The target is a nucleotidyltransferase family protein from Pseudomonadota: MSNLAEQIREALAMFARNGTEPALIGGLAVVAHQVVRATKDVDFLVEAEAADKVHGALLNLGYQCLYRSEDAANYVRAAEGLDLLYAHRPLARRLLAQASARETPMGHMRIISVEGLIGFKLQGFVNDATRTRDVDDIRALLKIHRASLNMDELREYFALFDKPELLNELFG

The starting design is an 84-residue minibinder: DEITVTIEEDKGWILLEFEKDGEDVALLAFKPSKPGDYWFAAPVDPADEKEIIKAARKAFKEKGLDLDDLDEAFKAIGFDLDNQ

Predicted complex (target, then binder):
Amino acid sequence: MSNLAEQIREALAMFARNGTEPALIGGLAVVAHQVVRATKDVDFLVEAEAADKVHGALLNLGYQCLYRSEDAANYVRAAEGLDLLYAHRPLARRLLAQASARETPMGHMRIISVEGLIGFKLQGFVNDATRTRDVDDIRALLKIHRASLNMDELREYFALFDKPELLNELFG
Amino acid sequence: DEITVTIEEDKGWILLEFEKDGEDVALLAFKPSKPGDYWFAAPVDPADEKEIIKAARKAFKEKGLDLDDLDEAFKAIGFDLDNQ
């Protein structure tokens, strides 16, 4: 595979053959929510119960597994990366269930909500403060989607990570 | 050093893949009927943005596609077309 669109189409076909309904997350979900930014990474949220099946399927597509835990896995094939986040906790399972099916340039796929995407990026920044791109993505998402955001949901996420003042700062 | 473009048209979407030295550097997708409905994975190097626009226009001309559609998409994503 030499391009991003074909990599995504291949992954979606693999998920379908394995009876798994992923949600797009990460940098491409930011792009799907109409924030312009650089990304080549493909990131999906999947049911935790699908982890072994999807692992085997990715190996059969020629990916190598660089890292795998209860929470996440990282795969690479030449210059192509594909990362998974496993939804095993109640919040992540709700976000996966609430992901919206959309028609996209790569076909129909499910995409995490803007609020859920902000929540995952907040988690990433709290876990590693050097992830300043996550903060930049949150700012952009807040600015573009200001009129439609569920603010109670966002306040819940920021409070969960002990950052209640940060939400107002990022609206700046 | 030279950015090349492949264009795919399907179900109202126009998809452009941009390559430099055999590597993907950007992706633009839009529907001419819905110009505010776009995906743009921008190049990592901002210096490539001008070359992206130039390459896209060249590819549209060669394929006989409507440059007004492309220009509207770039305008919607916030590119400065005055420097074309």

The site spans three parts of the target. Its N-terminal residues, from Asn3 to Arg9, meet binder Glu8, Glu17, Asp24 and Leu27. Its stretch from Val31 to Arg37, a helix end and the following loop, meets the binder's fourth strand and flanking loops. Target residues Glu103 to Met106 face binder Trp13, Ala29, Lys31 and Trp39.

All structures and changes in binding described here are computed predictions, not measurements.

## Round 1: position 41

What does Ala41Val do on the binder's fourth strand, where alanine only grazes target Val31, Arg37 and Thr39?

The substitution is favored by the calculation and enters the running best. Valine rests against target Val31 and Thr39, so its two extra methyl groups probably fill space that alanine leaves open.

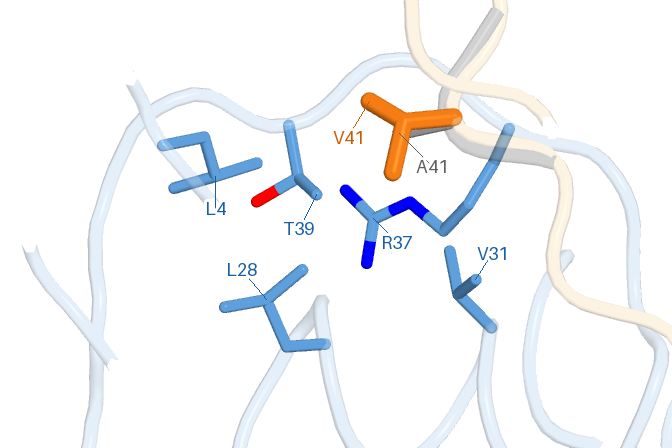
Ala41Val near target Val31, Arg37 and Thr39, with the old side chain gray, the new one orange and target residues blue. In every panel, a dashed line is a polar contact in that particular model; the text follows the consensus of the predictions, so the two can differ.

## Round 2: positions 38 and 39

Binder Tyr38 lies against target Gln34 and hydrogen-bonds to its backbone, while Trp39 contacts target Leu24, Val31, Ala32, Thr104, Pro105, Met106 and Ile111. How do Tyr38Pro and Trp39Ile fare together?

They are predicted to be severely deleterious, and the binder can no longer be placed reliably. Isoleucine probably cannot cover the tryptophan's broad, mostly nonpolar patch, and proline may distort the loop. Either could be responsible.

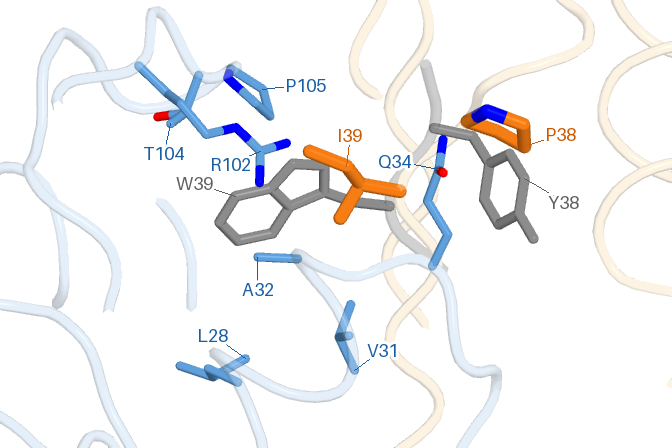
Tyr38Pro and Trp39Ile, laid onto the earlier design's pose, near target Val31, Ala32, Gln34 and Pro105.

## Round 3: positions 24 and 29

On the binder's third strand, Asp24 touches target Asn3 and hydrogen-bonds to the Leu4 backbone, and Ala29 touches target Pro105. What follows from Asp24Glu with Ala29Glu?

This variant is expected to be a weaker binder. Both glutamates keep the old contacts, and Glu29 adds a salt bridge to target Arg102. However, binder Trp39 trades target Thr104 and Pro105 for Leu28 and Met109, a shift that may cost more than the bridge returns.

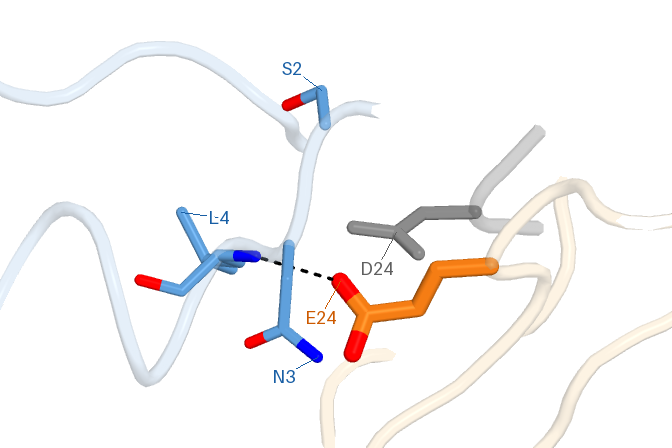
Asp24Glu beside target Ser2, Asn3 and Leu4.

## Round 4: position 43

Binder Pro43 sits in a loop and just brushes target Ala38. What is the effect of Pro43Ile?

The calculation strongly disfavors it. Isoleucine makes only glancing contact with target Leu4, Thr39 and Lys40. Binder Ala42 gains contacts with target Ala38 and Thr39, but binder Asp24 loses its hold on target Asn3 and Leu4. Proline's rigid ring may therefore set a loop shape that positions other residues.

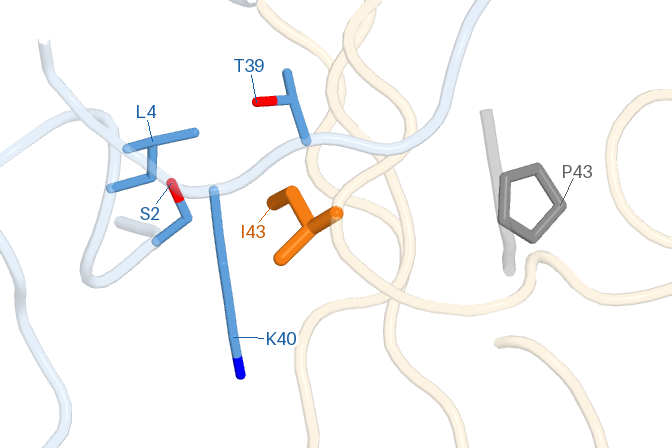
Pro43Ile, with the old binder laid onto the new pose, near target Leu4, Thr39 and Lys40.

## Round 5: position 17

Glu17, on the binder's second strand, hydrogen-bonds to target Asn3 and the Ala5 backbone. What happens when Glu17Arg reverses its charge?

The change is predicted to be neutral and is not kept. Arginine still lies against target Asn3 and bonds to the Ser2 backbone instead, suggesting that a negative charge is not essential here.

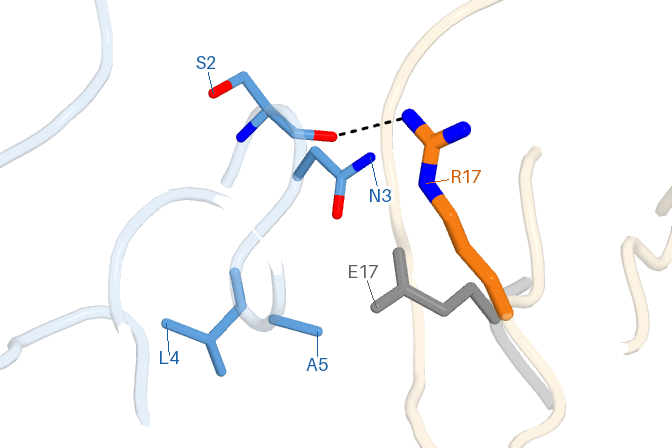
Glu17Arg beside target Ser2, Asn3, Leu4 and Ala5.

## Round 6: position 15

How does the binder's second strand take Leu15Trp, where leucine lightly touches target Ala5 and Arg9?

The substitution is predicted to be harmful. Tryptophan reaches target Ala5, Pro105 and Met106, but the salt bridge from binder Glu8 to target Arg9 disappears. The bulky ring seems to gain its contacts by disturbing those of its neighbors.

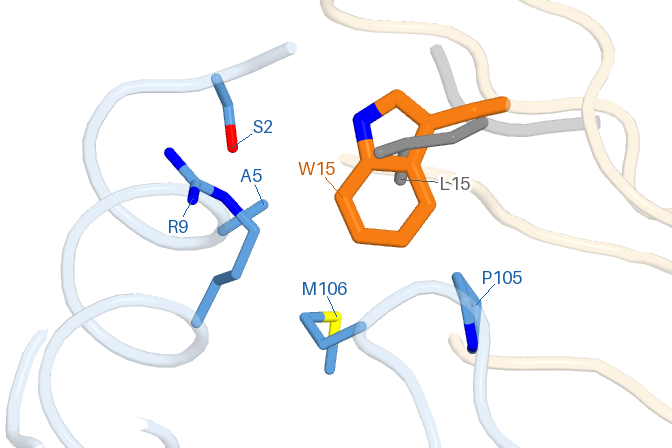
Leu15Trp among target Ala5, Arg9, Pro105 and Met106.

## Round 7: position 8

Glu8, on the binder's first strand, forms a salt bridge with target Arg9 and lies near the like-charged target Glu6. What does shortening it through Glu8Asp do?

A much weaker binder is expected, and no dependable bound arrangement emerges. Aspartate keeps the charge but is one methylene shorter, so reach toward target Arg9 is a plausible cause.

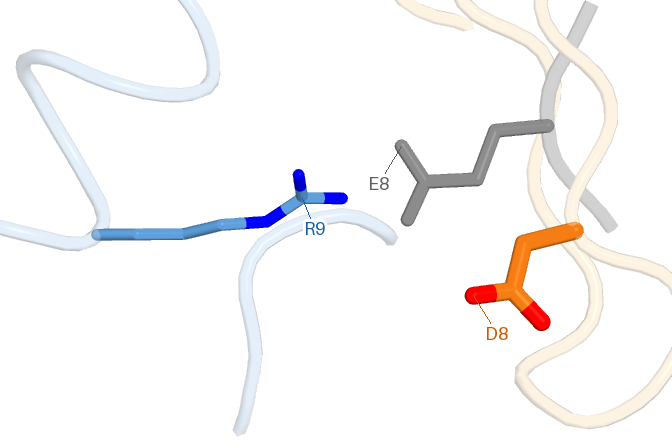
Glu8Asp, laid onto the earlier design's pose, with target Arg9.

## Round 8: position 1

The binder's first residue has no lasting contact with the target. What comes of Asp1Asn?

It is predicted to be harmless but offers no gain, so Asp1 stays. Asparagine also makes no steady contact, which probably explains why removing the charge matters little.

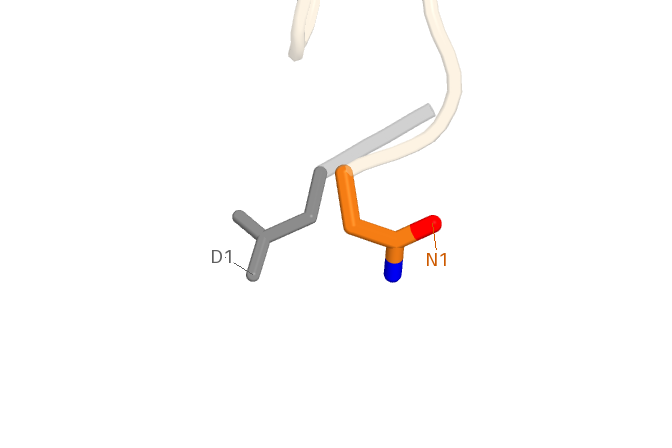
Asp1Asn, with no target residue close enough to be drawn.

## Round 9: positions 24 and 27

Binder Asp24 engages target Asn3 and the Leu4 backbone, while binder Leu27 skims target Ala5. How does Asp24Ser with Leu27Ala turn out?

The pair is heavily disfavored by the calculation. Neither smaller side chain keeps a steady target contact. The third strand probably loses its grip on the target's N-terminal region, though each substitution's share is unknown.

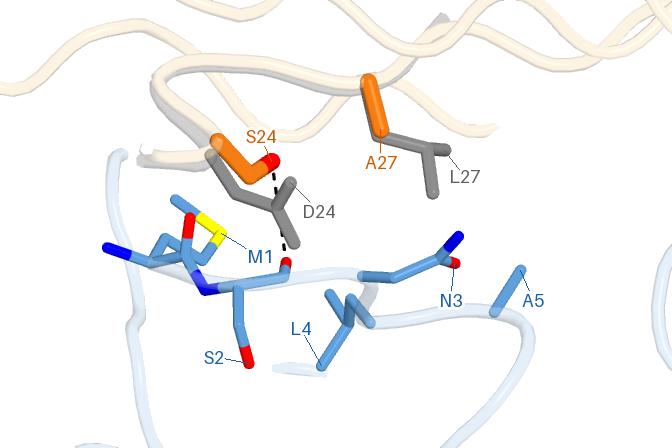
Asp24Ser and Leu27Ala opposite target Asn3, Leu4 and Ala5.

## Round 10: positions 13 and 27

Binder Trp13 covers target Glu103, Thr104 and Pro105, and binder Leu27 is just within reach of target Ala5. What if Trp13Asn is combined with Leu27Trp?

The combination is predicted to be very harmful. Asn13 retains only target Pro105, while Trp27 meets target Ala5 and Met106. Lost aromatic cover over the target loop is a likely cost, but crowding at position 27 could also contribute.

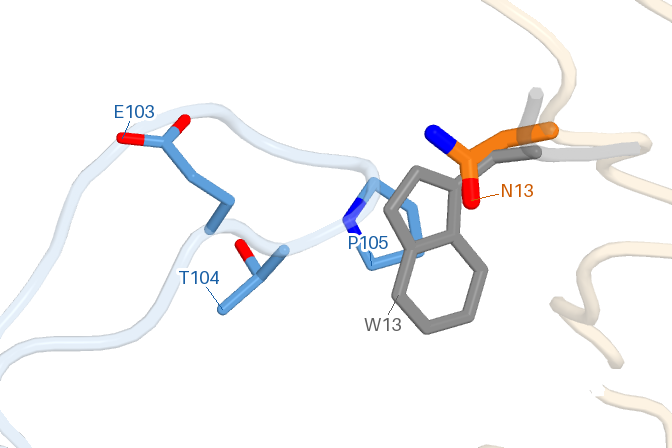
Trp13Asn beside target Glu103, Thr104 and Pro105.

## Round 11: positions 37 and 38

In a binder loop, Asp37 forms a salt bridge with target Arg102, and Tyr38 touches target Gln34 and bonds to its backbone. What do Asp37Phe and Tyr38Phe bring?

The result is expected to be a weaker binder. Phe37 only grazes target Gln34 and Arg102, Phe38 bonds to Gln34 through its own backbone, and binder Gly36 loses its bond to that residue. The missing salt bridge is a reasonable suspect, although this round does not isolate it.

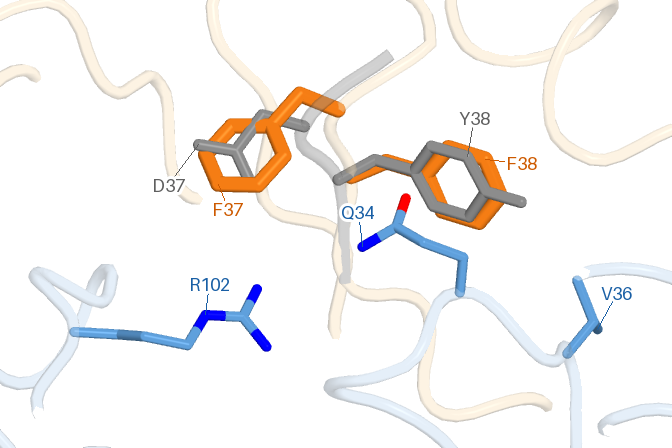
Asp37Phe and Tyr38Phe near target Gln34, Val36 and Arg102.

## Round 12: position 27

Binder Leu27 has only faint contact with target Ala5. How does the isomer swap Leu27Ile compare?

It is disfavored by the calculation. Isoleucine settles against target Leu4, and the contacts do not explain the decline.

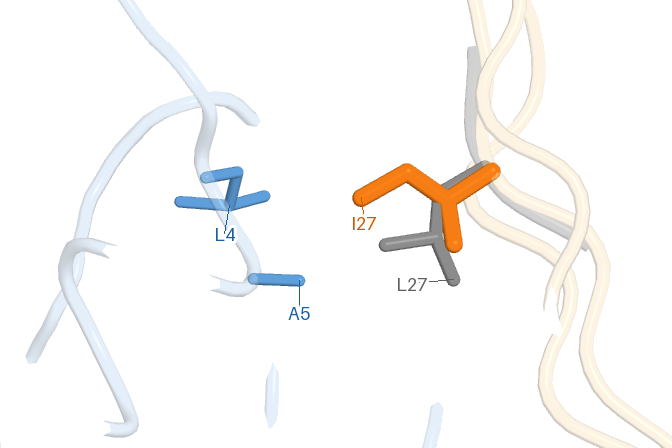
Leu27Ile beside target Leu4 and Ala5.

## Round 13: positions 15 and 77

Binder Leu15 brushes target Ala5 and Arg9, and Ile77, on the binder's second helix, rests on target Val36. What results from Leu15Glu with Ile77Val?

The pair is predicted to be highly deleterious, leaving the binder's placement uncertain. Glutamate may put a charge in partly nonpolar surroundings, or the shorter valine may loosen contact with target Val36. The two effects cannot be separated.

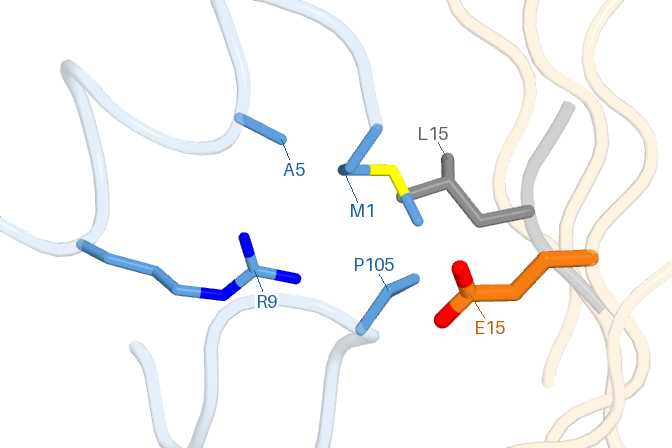
Leu15Glu with target Met1, Ala5, Arg9 and Pro105.

## Round 14: position 24

Binder Asp24 still touches target Asn3 and hydrogen-bonds to the Leu4 backbone. What does Asp24Phe do?

The substitution is predicted to be beneficial and joins Val41 in the running best. The ring lies against target Leu4 and Lys40, while binder Glu17 picks up a hydrogen bond to the Leu4 backbone. The design thus appears to gain nonpolar contact, perhaps partly along lysine's hydrocarbon chain, without leaving that backbone unpaired.

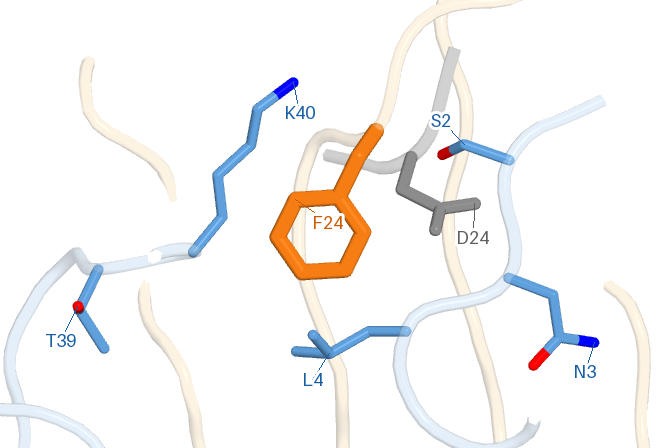
Asp24Phe among target Asn3, Leu4, Thr39 and Lys40.

## Round 15: position 24

With binder Phe24 now against target Leu4 and Lys40, how does Phe24Val fare?

A weaker binder is expected, so phenylalanine stays. Valine makes only marginal contact with target Asn3 and Lys40. It is hydrophobic and suits a strand, but is probably too short to span Leu4 and Lys40.

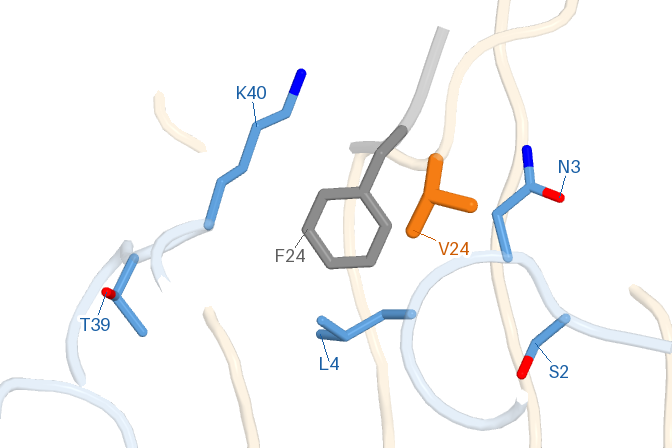
Phe24Val near target Asn3, Leu4 and Lys40.

## Round 16: positions 36 and 40

The backbone of binder Gly36 hydrogen-bonds to target Gln34, and binder Phe40 leans on target Val36. What is the outcome of Gly36Lys with Phe40Leu?

Together they are predicted to be harmful. Both contacts persist, but binder Tyr38 loses its bond to the target Gln34 backbone. Lysine may strain a loop suited to glycine, or leucine may cover target Val36 less fully than a ring does.

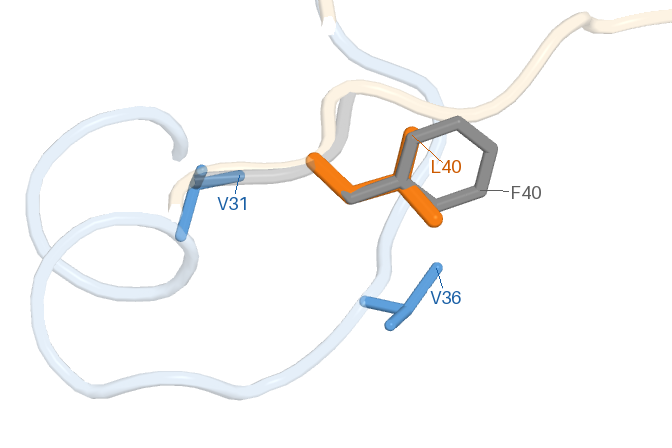
Phe40Leu beside target Val31 and Val36.

## Round 17: position 15

In the running best, binder Leu15 sits against target Ala5. What does Leu15Ile change?

The calculation is indifferent, and leucine is retained. Isoleucine contacts target Pro105 instead, apparently an even trade for a nonpolar side chain of the same size.

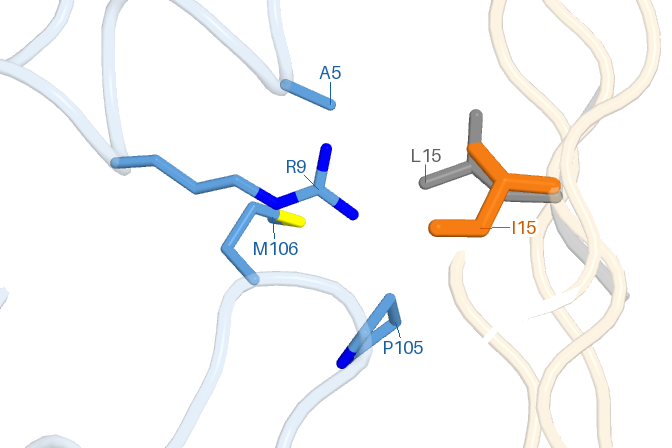
Leu15Ile among target Ala5, Arg9, Pro105 and Met106.

## Round 18: positions 17 and 38

Binder Glu17 touches target Leu4 and bonds to the Leu4 and Ala5 backbone, while binder Tyr38 touches target Gln34 and bonds to its backbone. How do Glu17Gln and Tyr38Phe perform together?

The pair is predicted to be helpful, and both enter the running best. Gln17 keeps the backbone bonds and adds a hydrogen bond to target Asn3. Phe38 stays against target Gln34 and bonds to it through its own backbone, while binder Gly36 loses its bond there. Glutamine's amide can both donate and accept hydrogen bonds, which may suit this spot, but neither substitution can be credited alone.

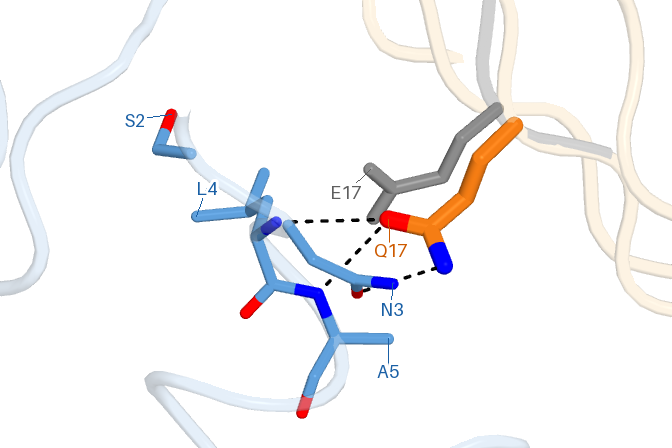
Glu17Gln beside target Ser2, Asn3, Leu4 and Ala5.

## What the target wants

The overall best design carries Glu17Gln, Asp24Phe, Tyr38Phe and Ala41Val. Its interface is confidently modelled, and it is expected to be a much stronger binder than the starting design.

Its sequence is: DEITVTIEEDKGWILLQFEKDGEFVALLAFKPSKPGDFWFVAPVDPADEKEIIKAARKAFKEKGLDLDDLDEAFKAIGFDLDNQ

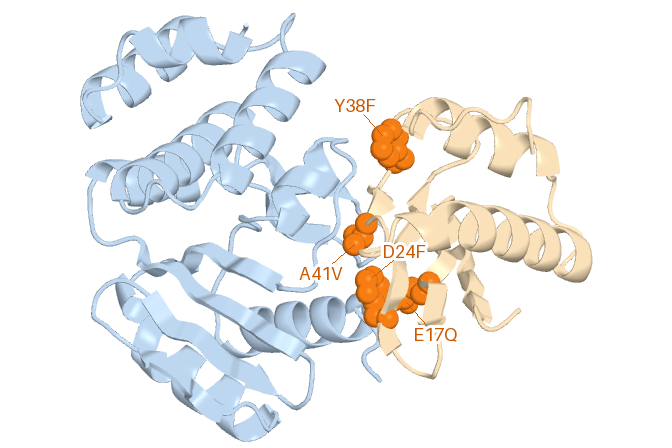
The final complex, with the target pale blue, the binder pale orange and side chains that differ from the start as orange spheres.

The predictions favor a nonpolar center, with binder Trp39 across target Val31, Ala32 and the Pro105 loop, binder Trp13 over that same loop, and binder Phe40 on target Val36. Support for these rings comes from their contacts and from paired substitutions. Single substitutions give clearer support for valine at binder position 41, against target Val31 and Thr39, and phenylalanine at 24, spanning target Leu4 and Lys40.

Around this center, the favored design pairs binder Glu8 with target Arg9 and binder Asp37 with target Arg102. It also offers a hydrogen-bonding side chain at 17 to the target's N-terminal region, a ring at 38 to target Gln34, and the Ala42 backbone to that of target Arg37.

On the binder, the predictions argue against shortening Glu8, putting isoleucine in place of Pro43 or Leu27, and enlarging position 15 to tryptophan, where leucine or isoleucine serves. They also suggest caution with any new contact that comes at the expense of established ones.